Nanobody replacements against tubulin-specific chaperone A

The target is tubulin-specific chaperone A from Araneus ventricosus: MPVDSKLLKKQRKSFRTSFTVCAKKIEDELIKKAPQLNKLSILKSQIRDKFARLETCQAEISNLILKVEDAEQAYEEDFLSAEKYRDNYIELCSQIEQMCLKDSSTKDLSEKRI

The starting nanobody, numbered sequentially rather than by an antibody scheme: EVQLVESGGGLVQPGGSLRLSCAASGFRFSLASFSWVRQAPGKGLEWIGRITYSGTTTYNPSLESLVTISRDNSKNTLYLQMNSLRAEDTATYYCARVYPFLPNPYDFDNYYWGQGTTVTVSS

This is the structural model for those sequences.
């Protein structure tokens, strides 16, 4: 077993943890009765960077899995695991964007009354 | 002022059924996800299941046939239905707010815990 595969999986664990910590901060803010939009904007930028690093590492792991004979089952299981992080990222970003659009529309209506 | 208050515990005969409630306040209930967890006397915490904000449930495989988790967003209330109860189901039952994406359900350091309600199953 290549040592590089074990090292990459340890790095992926660290990147997944870093992503998840940021995702928790986003959810904690979103569920507040009065979420701070500036805080959500910063967190969105942070989780985007963390997700990009995770996806780079994930691609390397996926390539290594595909080099092994009879890799189809292992690749499918790993792909489905990675999809959970992709779905979570997309969901959180969508929720932040929807929150920002509602506040922007409210401010626009208030400003235009003059 | 996040608060989770369980109720509906008490004494029940073996083979009986019981529905526990968890009343939540201080946050947007409809956007939150929850777990039920129990602790039998002298034992560790056992995860029962989770329900996400979208209503998707996941259960401990050893309990899946015996329990049902549901939510009523209009009442800010989480439910645990338990059937075919046995003496080994005697425990303190907790609801907890959790994150919808929690790969390890036993990551209890990230739970917001309720106070617990005690269920005793006695013949």
């Amino acid at each position: 077993m290549p040592v590089d595969s074990k090292l990459l999986k340890k790095q992926r664990k660290s990147f997944r943890t870093s992503f998840t910590v940021c995702a928790k901060k986003i959810e904690d803010e979103l569920i507040k009765k009065a979420p701070q939009l500036n805080k959500l904007s910063i967190l969105k930028s942070q989780i985007r960077d963390k997700f990009a690093r995770l996806e780079t590492c994930q691609a390397e792991i996926s390539n290594l899995i595909l080099k092994v004979e009879d890799a189809e089952q292992a690749y499918e299981e790993d792909f489905l695991s990675a999809e959970k992080y992709r779905d979570n990222y997309i969901e959180l970003c969508s929720q932040i964007e929807q929150m920002c659009l509602k506040d922007s529309s409210t401010k626009d209506l208030s400003e235009k009354r003059i | 002022e996040v608060q989770l208050v369980e109720s509906g515990g008490g004494l029940v005969q073996p083979g009986g059924s019981l529905r526990l409630s968890c009343a939540a306040s201080g946050f947007r209930f409809s956007l939150a996800s929850f777990s039920w967890v129990r602790q039998a006397p002298g034992k560790g915490l056992e995860w029962i299941g989770r329900i996400t904000y979208s209503g998707t449930t996941t259960y401990n495989p050893s309990l899946e046939s015996l329990v049902t988790i549901s939510r009523d967003n209009s009442k800010n209330t989480l439910y645990l239905q338990m059937n075919s109860l046995r003496a080994e189901d005697t425990a303190t039952y907790y609801c907890a707010r959790v994150y919808p994406f929690l790969p390890n359900p036993y990551d209890f350091d990230n739970y917001y815990w309720g106070q617990g309600t005690t269920v005793t199953v006695s013949s």

All structures and binding changes here are computed predictions, not measurements.

The first mutant is Y99->K in CDR3. The binder's Y99 lies against target K24, E27 and D28 and hydrogen-bonds to D28. The mutant shows a predicted loss in affinity and has no reliable pose. Lysine might seem suited to the two acids, but its charge apparently cannot stand in for the ring and hydroxyl. The starting design remains the parent sequence, the best so far, on which the next mutant is built.

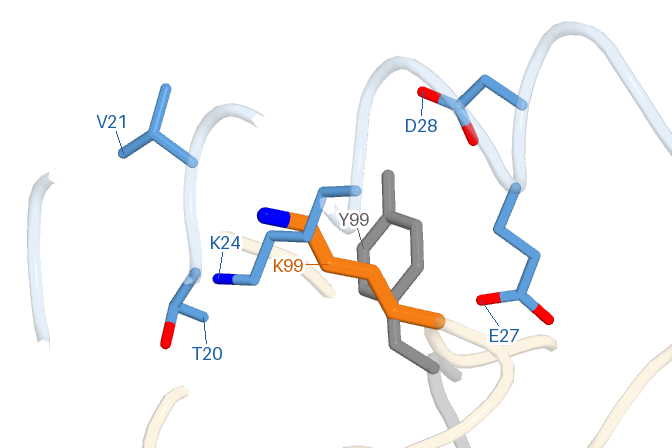
Y99->K laid onto the parent's pose near target K24, E27 and D28, with the old side chain gray, the new one orange and target residues blue. The close-ups each come from a single predicted structure, whose polar contacts are dashed; the text counts only contacts that most of the models share.

In S54->R + N110->D, the CDR2 serine has no steady target contact, while the CDR3 asparagine rests on target K24. Predicted binding improves relative to the parent sequence. R54 forms a salt bridge with target E91, D110 forms one with target K24, and binder Y53 gains a hydrogen bond to target Q95. Complementing these charged helical residues probably helps, though neither replacement is tested alone. Both are carried forward.

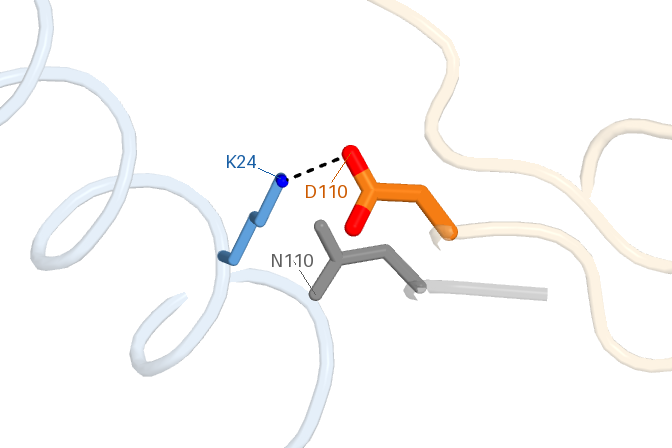
N110->D beside target K24.

Y99->V + P100->K replaces the tyrosine over target K24, E27 and D28 and the adjacent proline, which touches target E27. With both changes, binding would probably be severely compromised. No dependable pose emerges. Valine is likely too short to cover the tyrosine's site, but its effect cannot be separated from the lysine's.

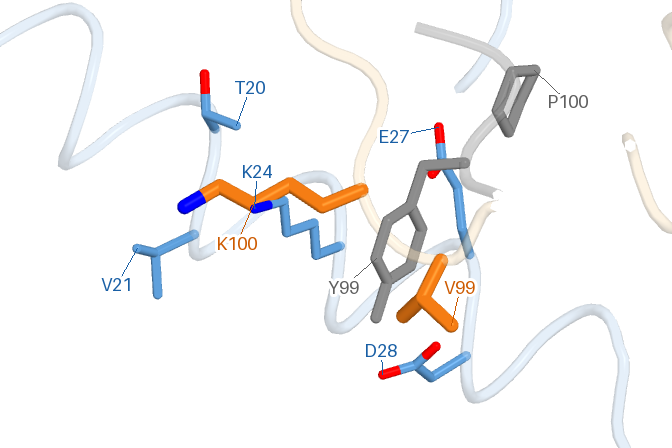
Y99->V + P100->K laid onto the parent's pose near target K24, E27 and D28.

F27->Y + Y99->W enlarges two aromatic residues, the CDR1 phenylalanine against target I31 and the tyrosine bonded to target D28. The computed result is a large loss in affinity, with the nanobody's placement uncertain. Keeping rings at both positions is evidently not enough, perhaps because at least one site is selective about shape.

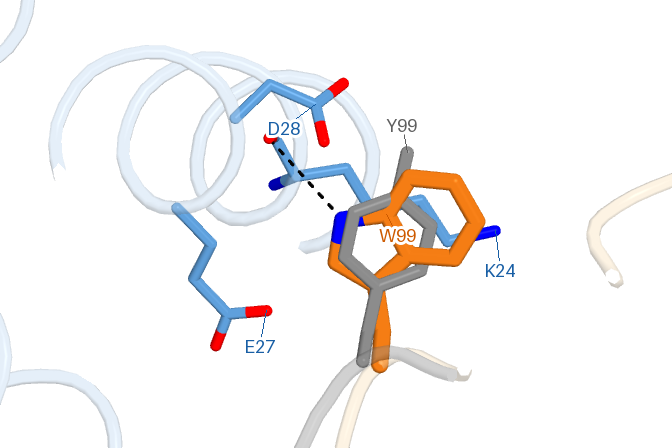
Y99->W with target K24, E27 and D28.

R28->I + Y99->R again changes the tyrosine, along with a CDR1 arginine that lies along target I31, K32 and K33 and shares a backbone hydrogen bond with I31. Predicted binding is much weaker than for the parent sequence, and the new contacts cannot be assigned. Arginine may suit position 99 as poorly as lysine, although the isoleucine could also contribute.

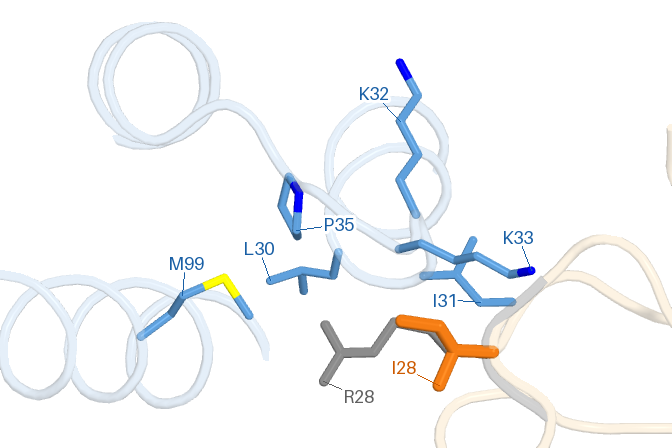
R28->I laid onto the parent's pose near target L30, I31, K32 and K33.

Y99->L changes only the residue spanning target K24, E27 and D28. With leucine there, binding would probably be greatly impaired, and the model finds no convincing arrangement of the pair. Hydrophobic bulk alone seems insufficient, as leucine offers neither a flat face nor a hydroxyl for target D28.

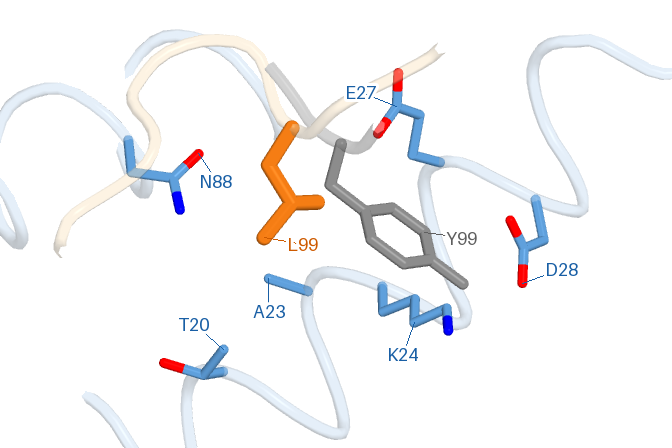
Y99->L with target residues including K24, E27 and D28.

D110->S replaces the CDR3 aspartate that forms a salt bridge with target K24. The mutant shows essentially no change in predicted affinity. Serine hydrogen-bonds to the same lysine, which suggests that a neutral polar partner can serve here and that the earlier gain does not rest on this salt bridge alone. The parent sequence keeps D110.

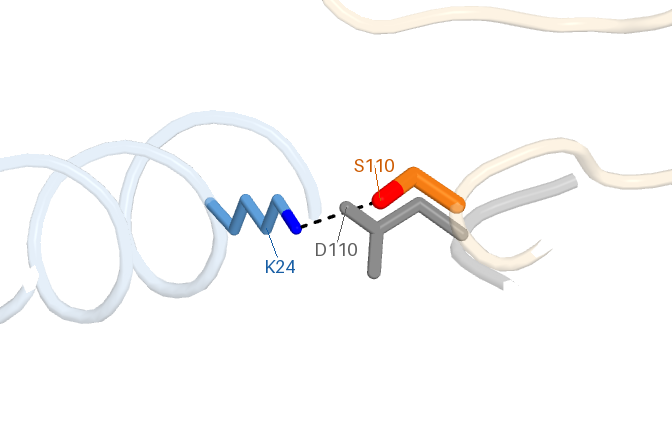
D110->S beside target K24.

Y99->H + D110->Y alters two neighbors of target K24, the tyrosine that lies against it and the aspartate that pairs with its charge. Modelled binding falls far below that of the parent sequence, without a trustworthy pose. Histidine may not reach target D28 as tyrosine does, and a bulky ring at 110 may add a cost of its own.

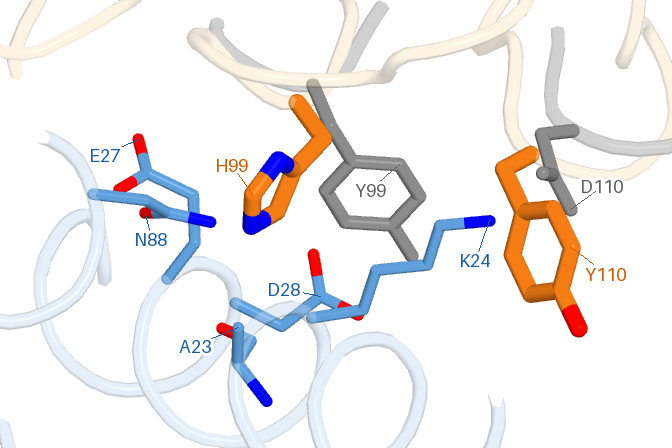
Y99->H + D110->Y with target residues including K24, E27 and D28.

P103->S + D110->G removes a CDR3 proline resting on target Y85 and the aspartate paired with target K24. These changes would probably compromise binding. Neither new residue keeps a steady target contact, and binder P100 loses its contact with target E27. Losing a proline and adding a glycine may also loosen the loop, but the share of each is unknown.

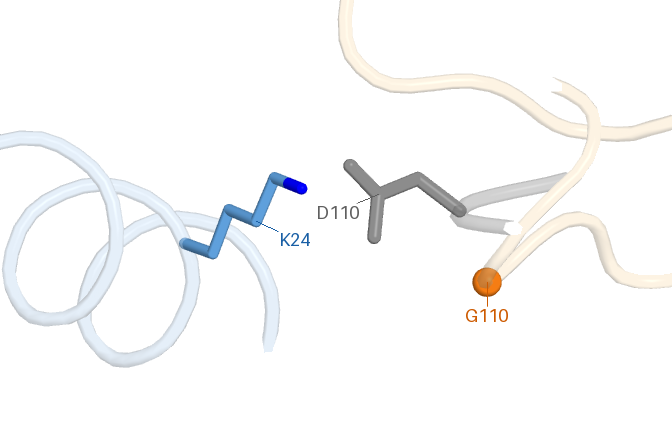
D110->G near target K24.

F101->L changes the CDR3 ring that sits against target K84, Y85 and N88. Computed affinity stays about the same. Leucine keeps those neighbors and also reaches target F19, so this helical patch appears to accept a nonpolar side chain with or without a ring. The parent sequence retains F101.

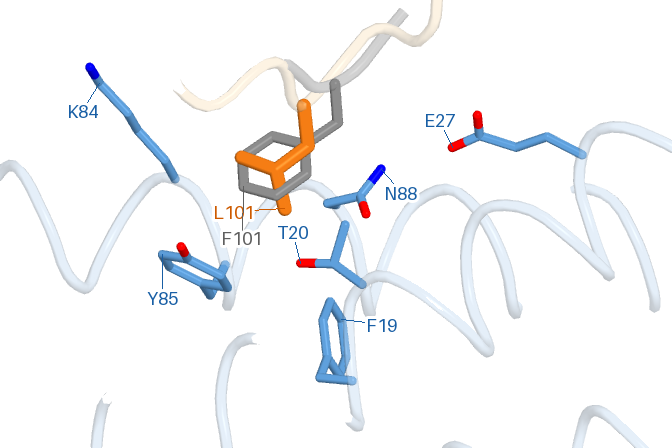
F101->L with target residues including F19, K84, Y85 and N88.

R28->T shortens the side chain running along target I31, K32 and K33, where a helix gives way to a loop. Predicted binding is about level with the parent sequence. Threonine loses target K32 and K33, but keeps the packing and backbone bond with I31 and adds a side-chain hydrogen bond to that residue's backbone. Contact with I31 may therefore matter more than length or charge. R28 stays.

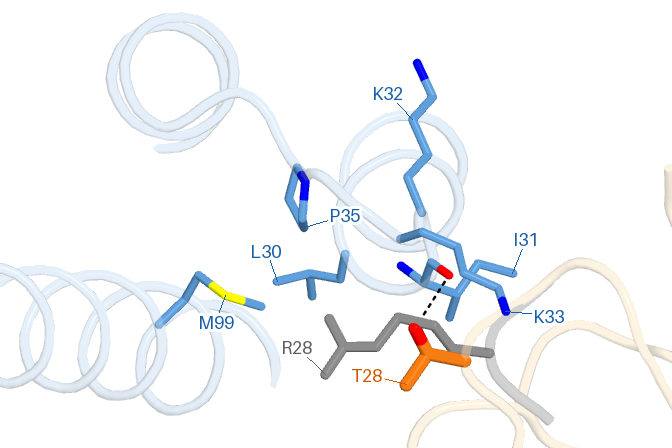
R28->T with target residues including I31, K32 and K33.

R28->G + Y53->H removes that same arginine side chain and changes a CDR2 tyrosine that touches target E91 and hydrogen-bonds to E91 and Q95. Binding would probably suffer. G28 retains only the backbone bond to target I31, while H53 keeps its contacts with target E91 but loses Q95. Either the lost CDR1 packing or the missing hydrogen bond could be responsible.

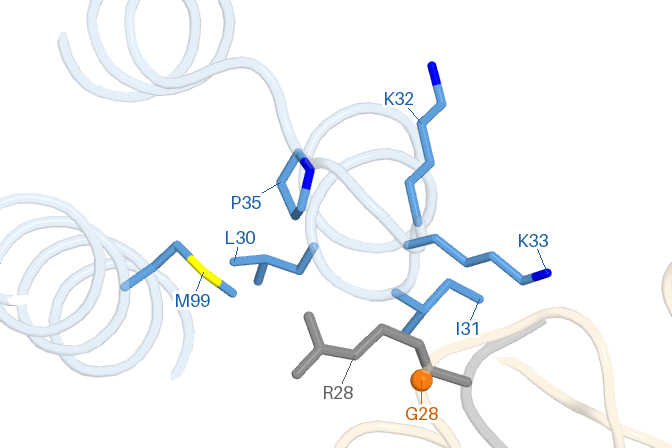
R28->G with target residues including I31, K32 and K33.

P100->L replaces the CDR3 proline that leans on target E27. This mutant shows a predicted gain in affinity. The backbone of L100 hydrogen-bonds to target E27, and its side chain meets target E91. Proline has no backbone NH to donate, so freeing that group is a likely reason, possibly helped by the new packing. L100 joins the parent sequence.

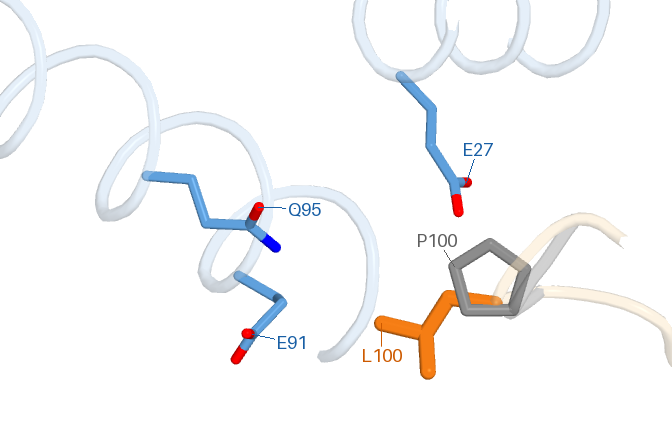
P100->L with target E27, E91 and Q95.

In F27->G + Y99->Q, the phenylalanine now only grazes target I31 and K33, while the tyrosine still covers target K24, E27 and D28. Predicted binding is greatly weakened relative to the parent sequence, and the pose is unresolved. Glutamine can hydrogen-bond but lacks the rigid ring, which may explain the loss. Glycine could also unsettle CDR1.

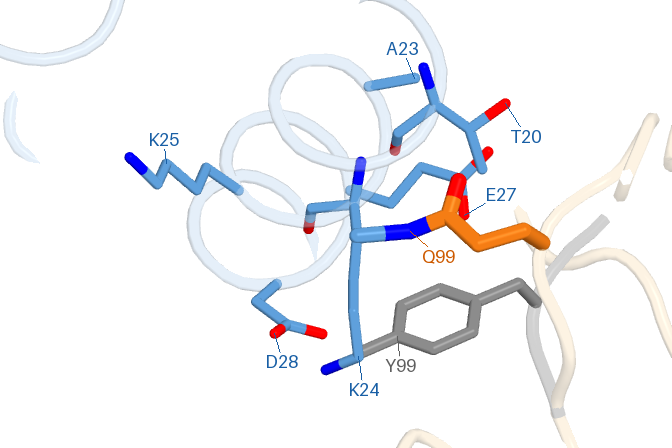
Y99->Q with target residues including K24, E27 and D28.

Y99->N + L100->R changes the tyrosine bonded to target D28 and the leucine that contacts target E27 and E91. The pair would probably damage binding severely. N99 touches target K24 and E27 and hydrogen-bonds to E27, but loses D28. R100 keeps the backbone bond, forms a salt bridge with target E27 and touches target L92. These additions may fail to offset the missing tyrosine, though the arginine's own effect is not isolated.

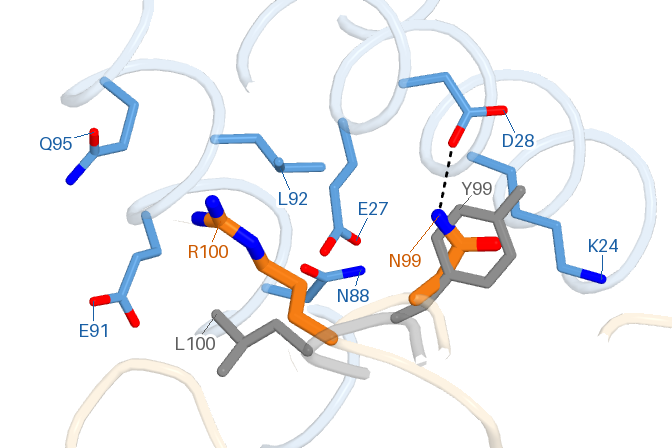
Y99->N + L100->R with target residues including K24, E27, D28 and L92.

L100->H + F101->Y changes that leucine and the phenylalanine against target K84, Y85 and N88. There is no appreciable change in computed affinity. H100 keeps the backbone bond to target E27 but loses E91. Y101 leaves target K84 and Y85 to lie against E27, N88, E91 and L92, hydrogen-bonding to Q95 and, through its backbone, to E27. Binder R28 also no longer sits near the like charge of target K102. Gains and losses seem to cancel, and neither replacement is kept.

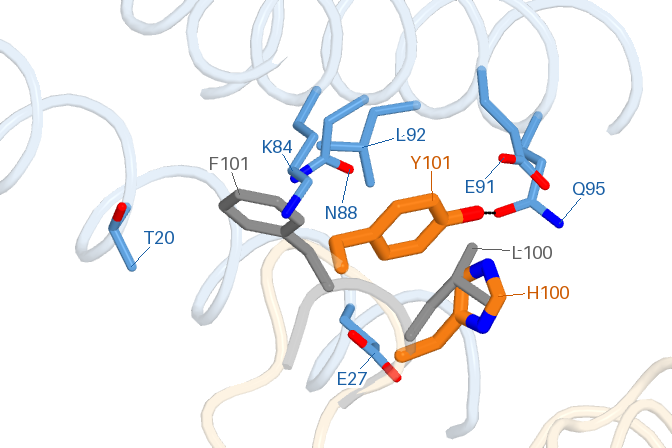
L100->H + F101->Y with target residues including E27, N88, E91 and Q95.

L100->Y puts a ring in place of the leucine beside target E27 and E91. Predicted binding is essentially unchanged from the parent sequence. Y100 preserves both contacts, binder Y53 gains packing against target Q95, and binder R28 is again clear of target K102. This tolerance fits the idea that the backbone bond matters more than the side chain at 100. Leucine is retained.

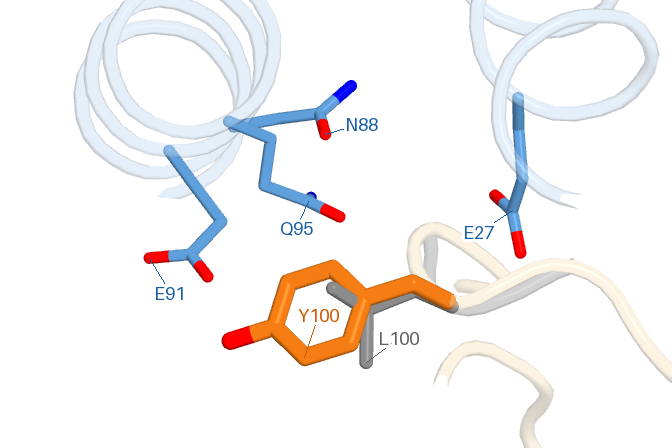
L100->Y with target E27, N88, E91 and Q95.

Y99->E substitutes an acid for the tyrosine over target K24, E27 and D28. Binding would probably be sharply reduced, and no credible pose is found. Although glutamate could pair with the target's lysine, it gives up the ring and is likely repelled by the two neighboring acids.

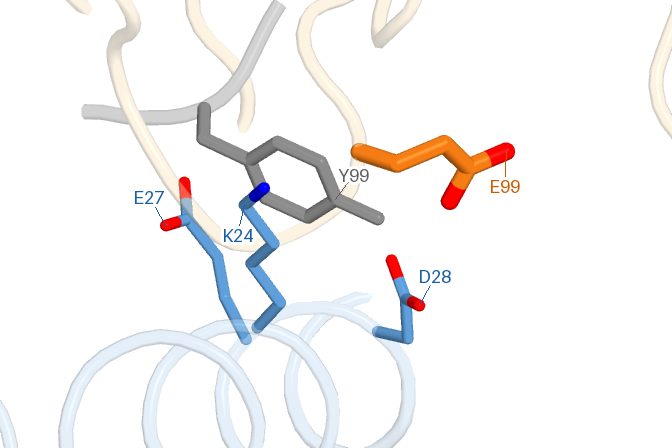
Y99->E laid onto the parent's pose near target K24, E27 and D28.

L31->R + T52->D changes a CDR1 leucine that only brushes target L30 and I31 and a CDR2 threonine with no steady target contact. The mutant shows a predicted gain in affinity. R31 remains at the margin and D52 still has no lasting target partner, while binder R28 gains a hydrogen bond to the backbone of target L30. The replaced residues' own contacts do not explain the gain, which may come indirectly from loop shape. Both are carried forward.

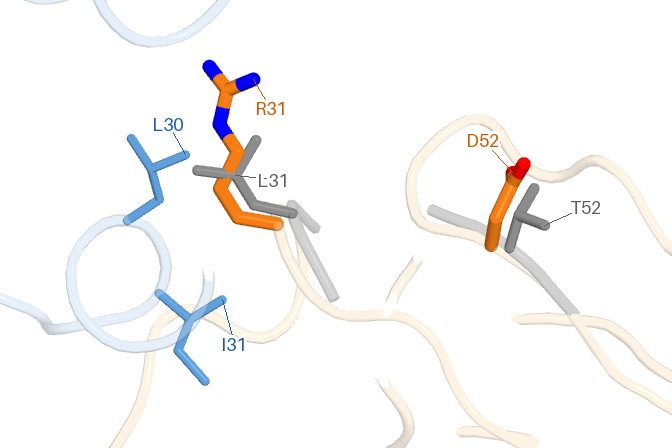
L31->R + T52->D with target L30 and I31.

The best design overall carries L31->R + T52->D + S54->R + P100->L + N110->D. It is predicted to bind far better than the starting nanobody, with moderate confidence in the modelled interface.

Its sequence is: EVQLVESGGGLVQPGGSLRLSCAASGFRFSRASFSWVRQAPGKGLEWIGRIDYRGTTTYNPSLESLVTISRDNSKNTLYLQMNSLRAEDTATYYCARVYLFLPNPYDFDDYYWGQGTTVTVSS

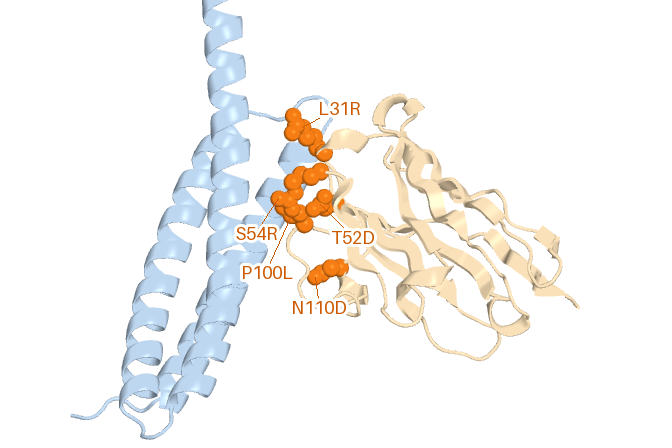
The whole final complex, with the target pale blue, the binder pale orange and side chains that differ from the start as orange spheres.

The predictions favor a binder whose CDR3 covers target K24, E27 and D28. They consistently prefer tyrosine at binder position 99, packing across this patch and hydrogen-bonding to D28. Position 100 appears to need a free backbone NH for target E27, with leucine and tyrosine serving about equally. Position 101 takes phenylalanine or leucine against target K84, Y85 and N88, and position 110 takes aspartate or serine as a partner for target K24. Binder R97 also forms a salt bridge with target D28, but is never varied.

Around that center, the favored design holds target I31 with binder F27 and R28, and threonine is acceptable at 28. It meets target E91 with a hydrogen bond from Y53 and a positive charge from R54. The support for R54 comes jointly with D110, and the binder's R31 and D52 are likewise supported only as a pair.

The predictions argue most strongly against replacing Y99: lysine, leucine and glutamate each lower expected affinity alone, and every double mutant lacking the tyrosine also fares much worse. They also disfavor proline at 100 and the combinations that strip contacts from positions 28 and 53 or from 103 and 110.